# Shaping a nanobody interface with CusF

The starting design is a 116-residue nanobody modelled against CusF, a Cu(I)/Ag(I) efflux system protein from Pseudomonadaceae. It meets the target with its complementarity-determining regions (CDRs) and part of its framework. None of these binders has been made or assayed, so all structures and effects on binding are predictions.

Target sequence: MNLAHFALATVLLLPTAQAAETATTPAVNQQPTVQTASVTGTVQKLMPEKNRIVIAHGPVPALGWPAMTMGFKATPAQIASLAPGDRIAFEFRSTGMRSTILRIEKR

Starting nanobody: QLQLVESGGGLVQAGGSMRLSCAASGTISNYLVGWHRQAPGKQRELVAKIFSSGASYDDSVKGRFTISRDNTKNTVYLQMNSLKVEDTAVYYCAAIDIEDTDRMYWGQGTQVTVSS

Residues are numbered sequentially along each chain, without an antibody numbering scheme. Binder residues Leu32, His36, Leu46, Ile96 and Met104 gather around target Met97. In CDR2, Phe51 lies against target Trp65, Pro66 and Met68. CDR3 pairs the backbone of Ile98 with that of target Gly71, while its acidic residues, Glu99, Asp100 and Asp102, face a basic patch formed by target Lys45, Lys50 and Arg52.

Every substitution is in the binder, and each mutant is compared with the parent sequence, meaning the best design up to that point.

## CDR3 and the neighbouring CDR2 loop

The T101D substitution improves predicted binding. Binder Thr101 hydrogen-bonds to target Arg52, and aspartate turns this into a salt bridge while keeping a backbone hydrogen bond to target Arg98. It also rests against Arg98, which loses its contact with binder Ile96. A negative charge beside these arginines plausibly accounts for the gain in this setting. The mutant becomes the parent sequence.

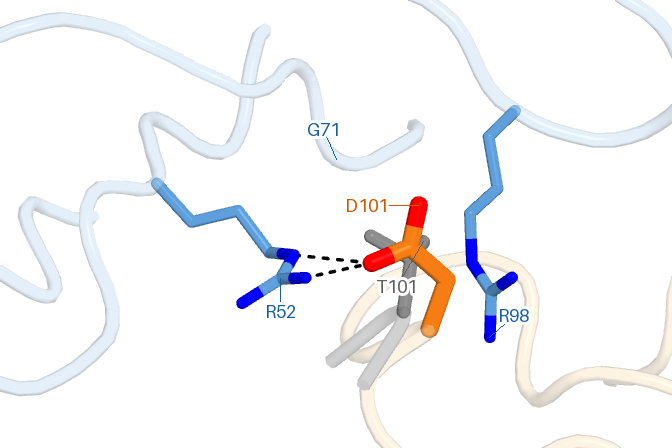
T101D beside target Arg52, Gly71 and Arg98, with the old side chain in gray, the new one in orange and target residues in blue. The close-ups each come from a single predicted structure, whose polar contacts are dashed; the description keeps to bonds found in a majority of the models.

Combining I98V with D102W greatly reduces predicted binding. The shorter valine only grazes the target, giving up Ile98's contact with target Met70 and its backbone pairing with Gly71. Tryptophan leans on target Arg52 but cannot replace the salt bridges from Asp102 to target Lys50 and Arg52. The nanobody also shifts position. Either substitution could be responsible, and neither is kept.

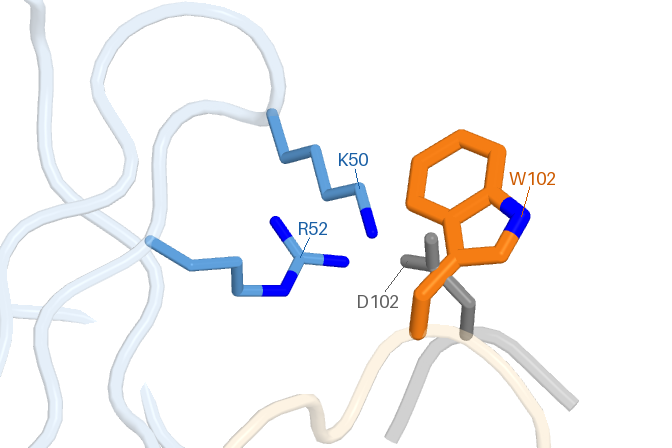
D102W shown with target Lys50 and Arg52.

With S53T, predicted binding is essentially unchanged. Serine at this CDR2 position just brushes target Pro66, and threonine is similarly marginal against Pro66 and Ala67. Although the pose moves, the added methyl group appears to find little useful surface, and the parent sequence retains serine.

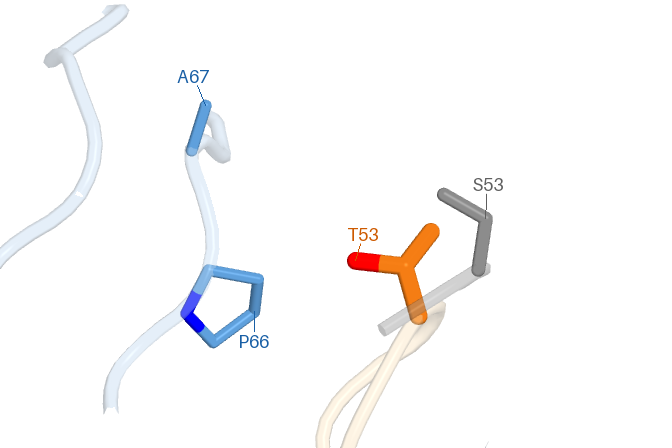
S53T next to target Pro66 and Ala67.

The pair A94M and D100K is predicted to diminish binding severely. In the parent sequence, Ala94 is at the edge of contact with target Met97, while Asp100 lies against target Met47 and forms a salt bridge with Lys50. The mutant cannot be placed reliably on the target, so its contacts are unknown. Lysine could be repelled by the basic patch, and methionine could crowd the space around Met97, but the effects cannot be separated. Both are dropped.

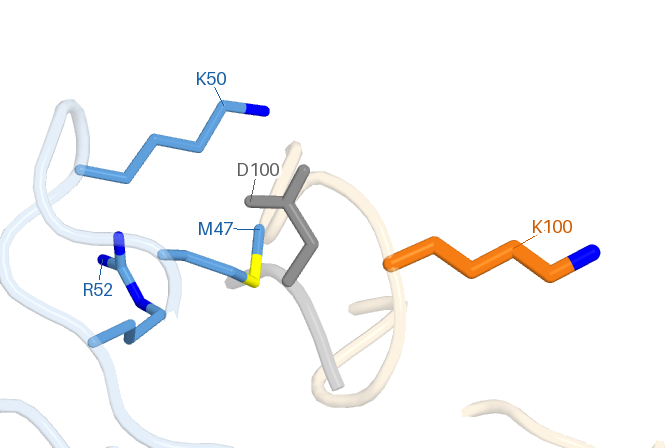
D100K, with the mutant laid onto the parent sequence's pose, near target Met47, Lys50 and Arg52.

When D102W is made alone, predicted binding is greatly reduced. The indole ring lies against target Arg52 and Arg98, and the backbone hydrogen-bonds to Arg98, but the salt bridges to target Lys50 and Arg52 disappear. As the nanobody shifts, its Phe51 leaves target Trp65 and Met68, and its Ile96 leaves Met97. This substitution is therefore enough to cause a large loss without I98V, suggesting that aromatic bulk is a poor replacement for charge here. Asp102 stays.

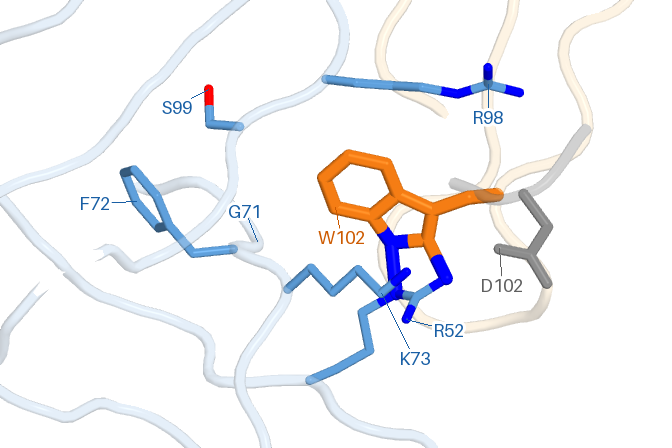
D102W, with the old binder laid onto the new pose, among target residues including Arg52, Phe72 and Arg98.

## Around the target's methionines

Together, F51G and I98E sharply reduce predicted binding. Glycine removes the ring that covers target Trp65, Pro66 and Met68 and makes no lasting contact of its own. Glutamate preserves the backbone pairing with target Gly71 but loses isoleucine's nonpolar contact with Met70. In the altered pose, binder Asp102 also loses its salt bridge to target Lys50. Lost packing and a more flexible CDR2 are both plausible causes, and the pair is discarded.

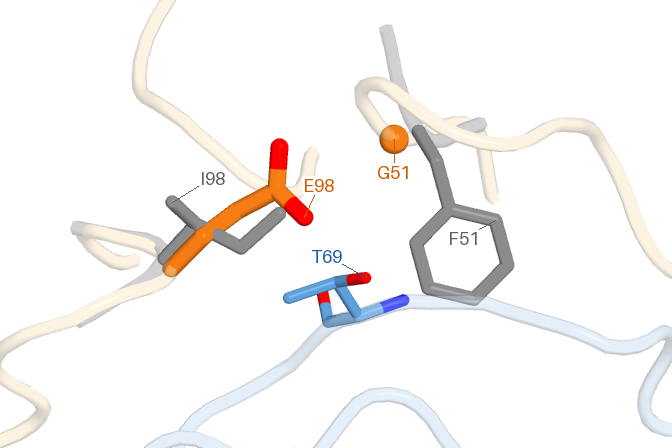
F51G and I98E near target Thr69, with the old binder laid onto the new pose.

In CDR1, L32Y is predicted to diminish binding greatly. Leucine belongs to the cluster around target Met97, whereas the longer tyrosine reaches target Met70 and hydrogen-bonds to the backbone of Gly71. These are the partners of binder Ile98, which loses them as the pose changes. Tyrosine thus seems to make its new contacts at the expense of existing ones, and leucine is retained.

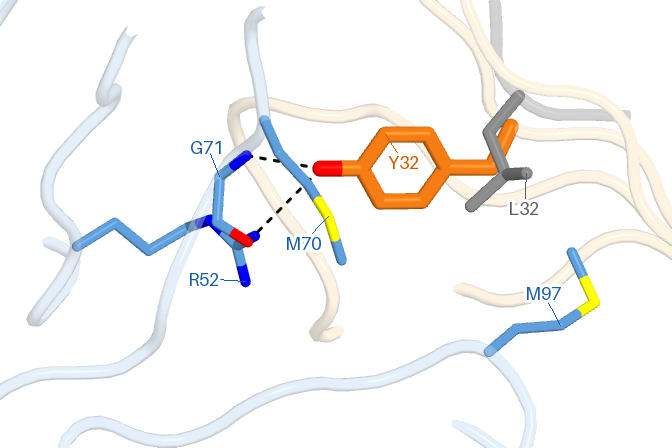
L32Y with target Arg52, Met70, Gly71 and Met97.

## The basic patch and the CDR2 side

Predicted binding is reduced by E99F. In the parent sequence, Glu99 touches target Val54, and phenylalanine extends this contact to Lys45 and Met47. The nanobody moves, however, and neighbouring CDR3 residues lose their target partners: Ile98 parts from Met70, Asp100 from Met47, and Asp102 from its salt bridge with Arg52. The added nonpolar contact apparently fails to repay that disturbance and the loss of negative charge, so Glu99 remains.

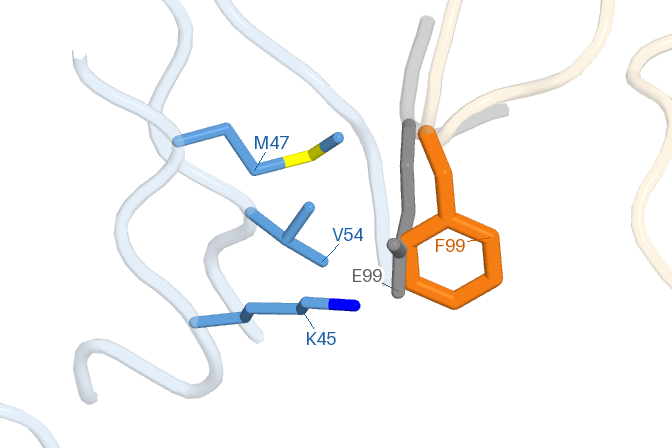
E99F beside target Lys45, Met47 and Val54, with the old binder laid onto the new pose.

A mutant carrying D58Y and D102E leaves predicted binding about the same. Binder Asp58 hydrogen-bonds to target Thr33, while tyrosine instead lies along Gln31, Pro32 and Thr33. In a shifted pose, Glu102 keeps the salt bridge to target Lys50 and has a backbone hydrogen bond to Arg98, but lacks the bridge to Arg52. The contrast with tryptophan suggests that position 102 prefers an acid, although the paired substitutions could be offsetting each other. Neither is carried forward.

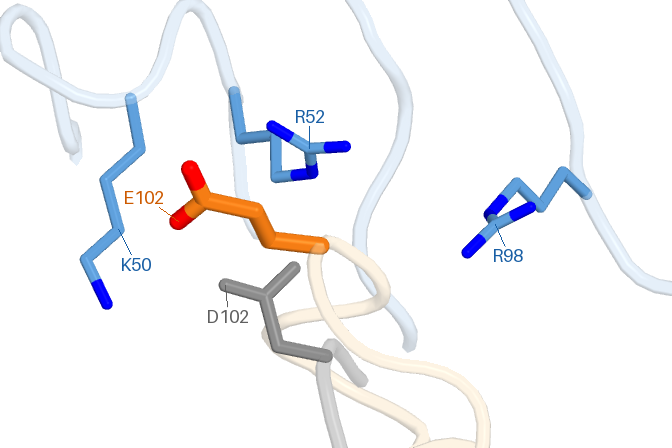
D102E with target Lys50, Arg52 and Arg98.

Introducing F51N with D101Q is predicted to boost binding. Asparagine gives up the aromatic contacts with target Trp65, Pro66 and Met68 and hydrogen-bonds to the backbone of Thr69. Glutamine gives up the salt bridge to target Arg52 but lies against that residue, hydrogen-bonds to the backbone of Gly71 and retains the backbone bond to Arg98.

The interface rearranges around them. Binder Ser53 now meets target Met68 and binder Lys49 meets Trp65, while binder Ile96 leaves Met97 and Ile98 releases Met70 and its pairing with Gly71. Amide side chains suit exposed backbone because they can both donate and accept hydrogen bonds, which may explain the gain, though neither substitution can be credited alone. This mutant becomes the parent sequence.

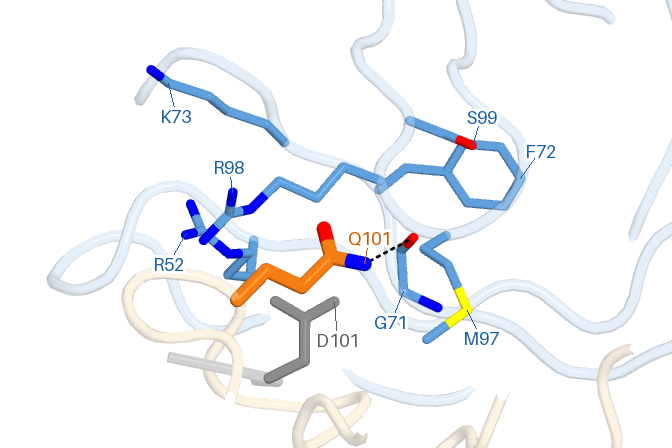
D101Q among target residues including Arg52, Gly71 and Arg98.

## Target Met97 and the adjacent strand

L32R causes a large reduction in predicted binding. Like leucine, arginine touches target Met97, and it adds a hydrogen bond to that residue's backbone. Yet the pose shifts: binder Ile98 regains target Met70 and Gly71, while binder Asn51 and Ser53 lose their hydrogen bonds to the backbone of target Thr69. Taken with L32Y, this suggests that a longer, more polar side chain at position 32 disturbs the seating of the other loops. Leu32 is kept.

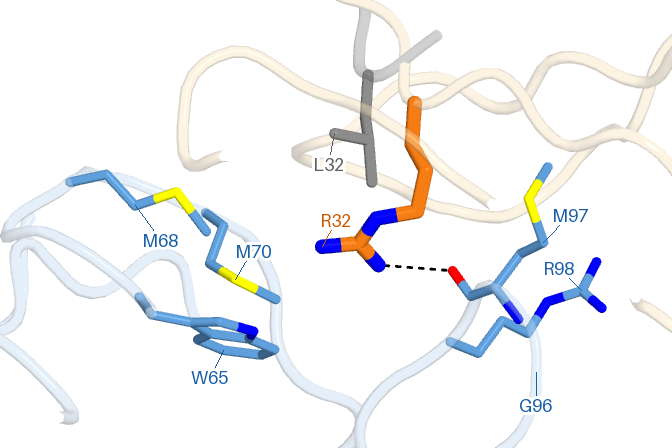
L32R with target residues including Trp65, Met70 and Met97.

Restoring the original threonine through Q101T leaves predicted binding effectively unchanged. Glutamine's hydrogen bond to the backbone of target Gly71 is exchanged for one to Arg52, while close contact with both residues and the backbone bond to target Arg98 persist. Glutamine therefore seems dispensable once Asn51 is present, and position 101 appears to accept several polar solutions. The parent sequence keeps Gln101.

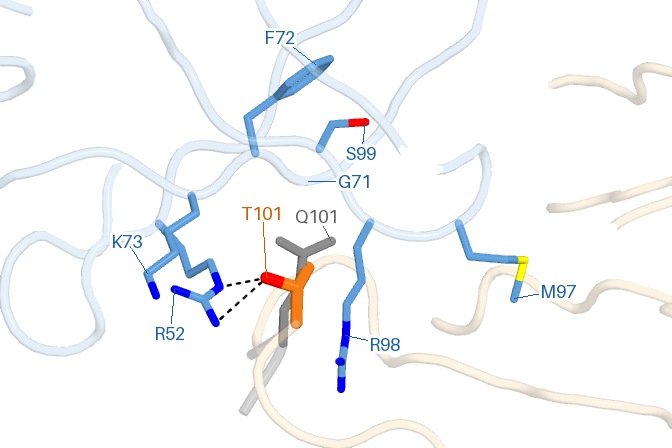
Q101T near target residues including Arg52, Gly71 and Arg98.

Making D58P and I98L together reduces predicted binding. Neither aspartate nor proline at position 58 holds a steady contact in this pose. Leucine settles against target Val54 and Met70, where isoleucine only skims Val54 and Gly71, and binder Ala94 gains contact with target Met97. These contacts do not explain the loss. Proline may strain the binder's backbone, or leucine may alter the shape of CDR3, and both are set aside.

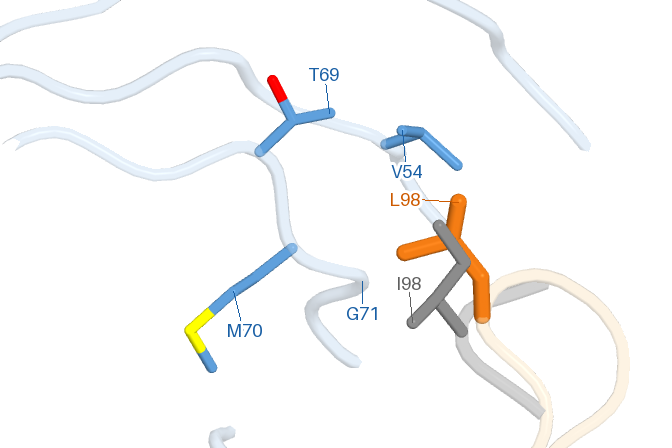
I98L beside target Val54, Thr69, Met70 and Gly71.

## The flanks of CDR2

K49F makes no appreciable difference to predicted binding. Lysine rests on target Trp65 and hydrogen-bonds to the backbone of Gly96. Phenylalanine loses that bond but nestles among target Trp65, Met68, Met70 and Met97, and binder Ser56 gains a hydrogen bond to the backbone of target Gly64. Aromatic rings generally suit methionine-rich surfaces, but here the exchange appears roughly even. Lys49 stays in the parent sequence.

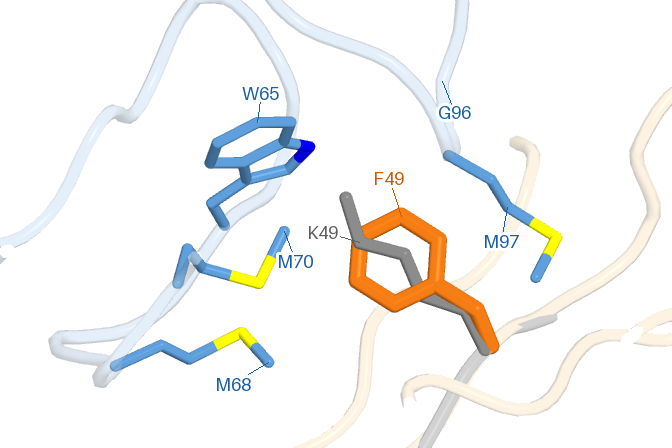
K49F with target Trp65, Met68, Met70, Gly96 and Met97.

After D58G, predicted binding is about the same. Neither residue engages the target consistently, which suggests that the aspartate side chain contributes little to this arrangement of the interface. The substitution is not adopted.

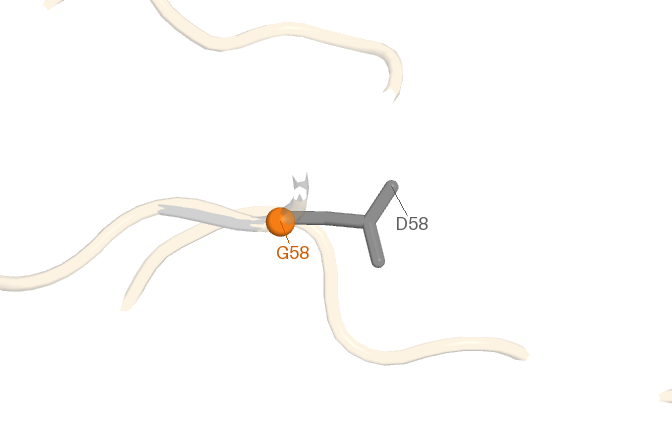
D58G, with the old binder laid onto the new pose and no target residue close enough to draw.

At the same position, D58W is predicted to diminish binding. Tryptophan reaches target Gly96, whereas aspartate has no stable partner, so the contacts alone do not account for the decline. The large ring may be awkward to accommodate, although tyrosine is tolerated alongside D102E in an earlier parent sequence. Asp58 is retained.

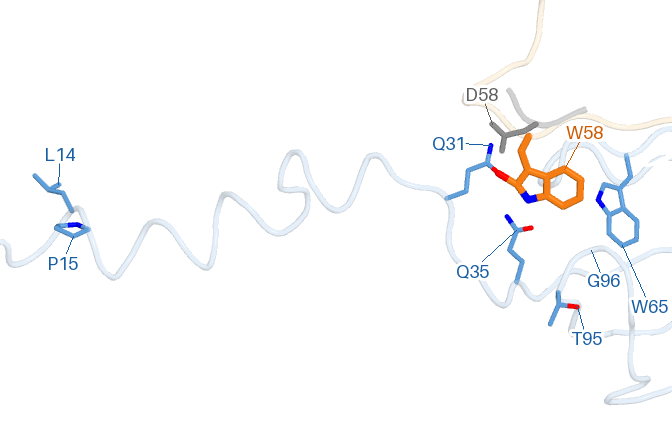
D58W with target residues including Trp65, Thr95 and Gly96.

## The whole interface

The best design overall is the mutant produced by F51N and D101Q. It differs from the starting nanobody by F51N and T101Q, its predicted binding is greatly improved over the start, and its interface is modelled with confidence.

Final sequence: QLQLVESGGGLVQAGGSMRLSCAASGTISNYLVGWHRQAPGKQRELVAKINSSGASYDDSVKGRFTISRDNTKNTVYLQMNSLKVEDTAVYYCAAIDIEDQDRMYWGQGTQVTVSS

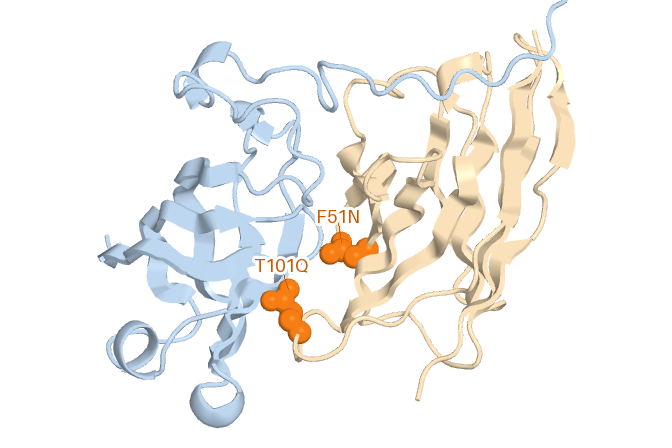
The final complex, with the target in pale blue, the binder in pale orange and the side chains changed by F51N and T101Q as orange spheres.

The predictions favor a binder that surrounds target Met97 with a largely nonpolar cluster, here Leu32, His36, Leu46 and Met104. They also favor an acidic CDR3, with Glu99, Asp100 and Asp102 paired to target Lys45, Lys50 and Arg52, respectively. Along the target's exposed strand, polar side chains serve well: binder Asn51 and Ser53 bond to the backbone of Thr69, and Gln101 to that of Gly71. Threonine does about as well at binder position 101, as does phenylalanine in place of Lys49.

The predictions disfavor tyrosine or arginine at binder position 32, aromatic replacements for the acids at 99 and 102, and tryptophan at 58. Reversing the charge at 100, placing glycine at 51 and replacing Ile98 also warrant caution, although each appears only alongside another substitution. Across this surface, a larger side chain that adds local contacts tends to bring no predicted benefit when it displaces those of its neighbours.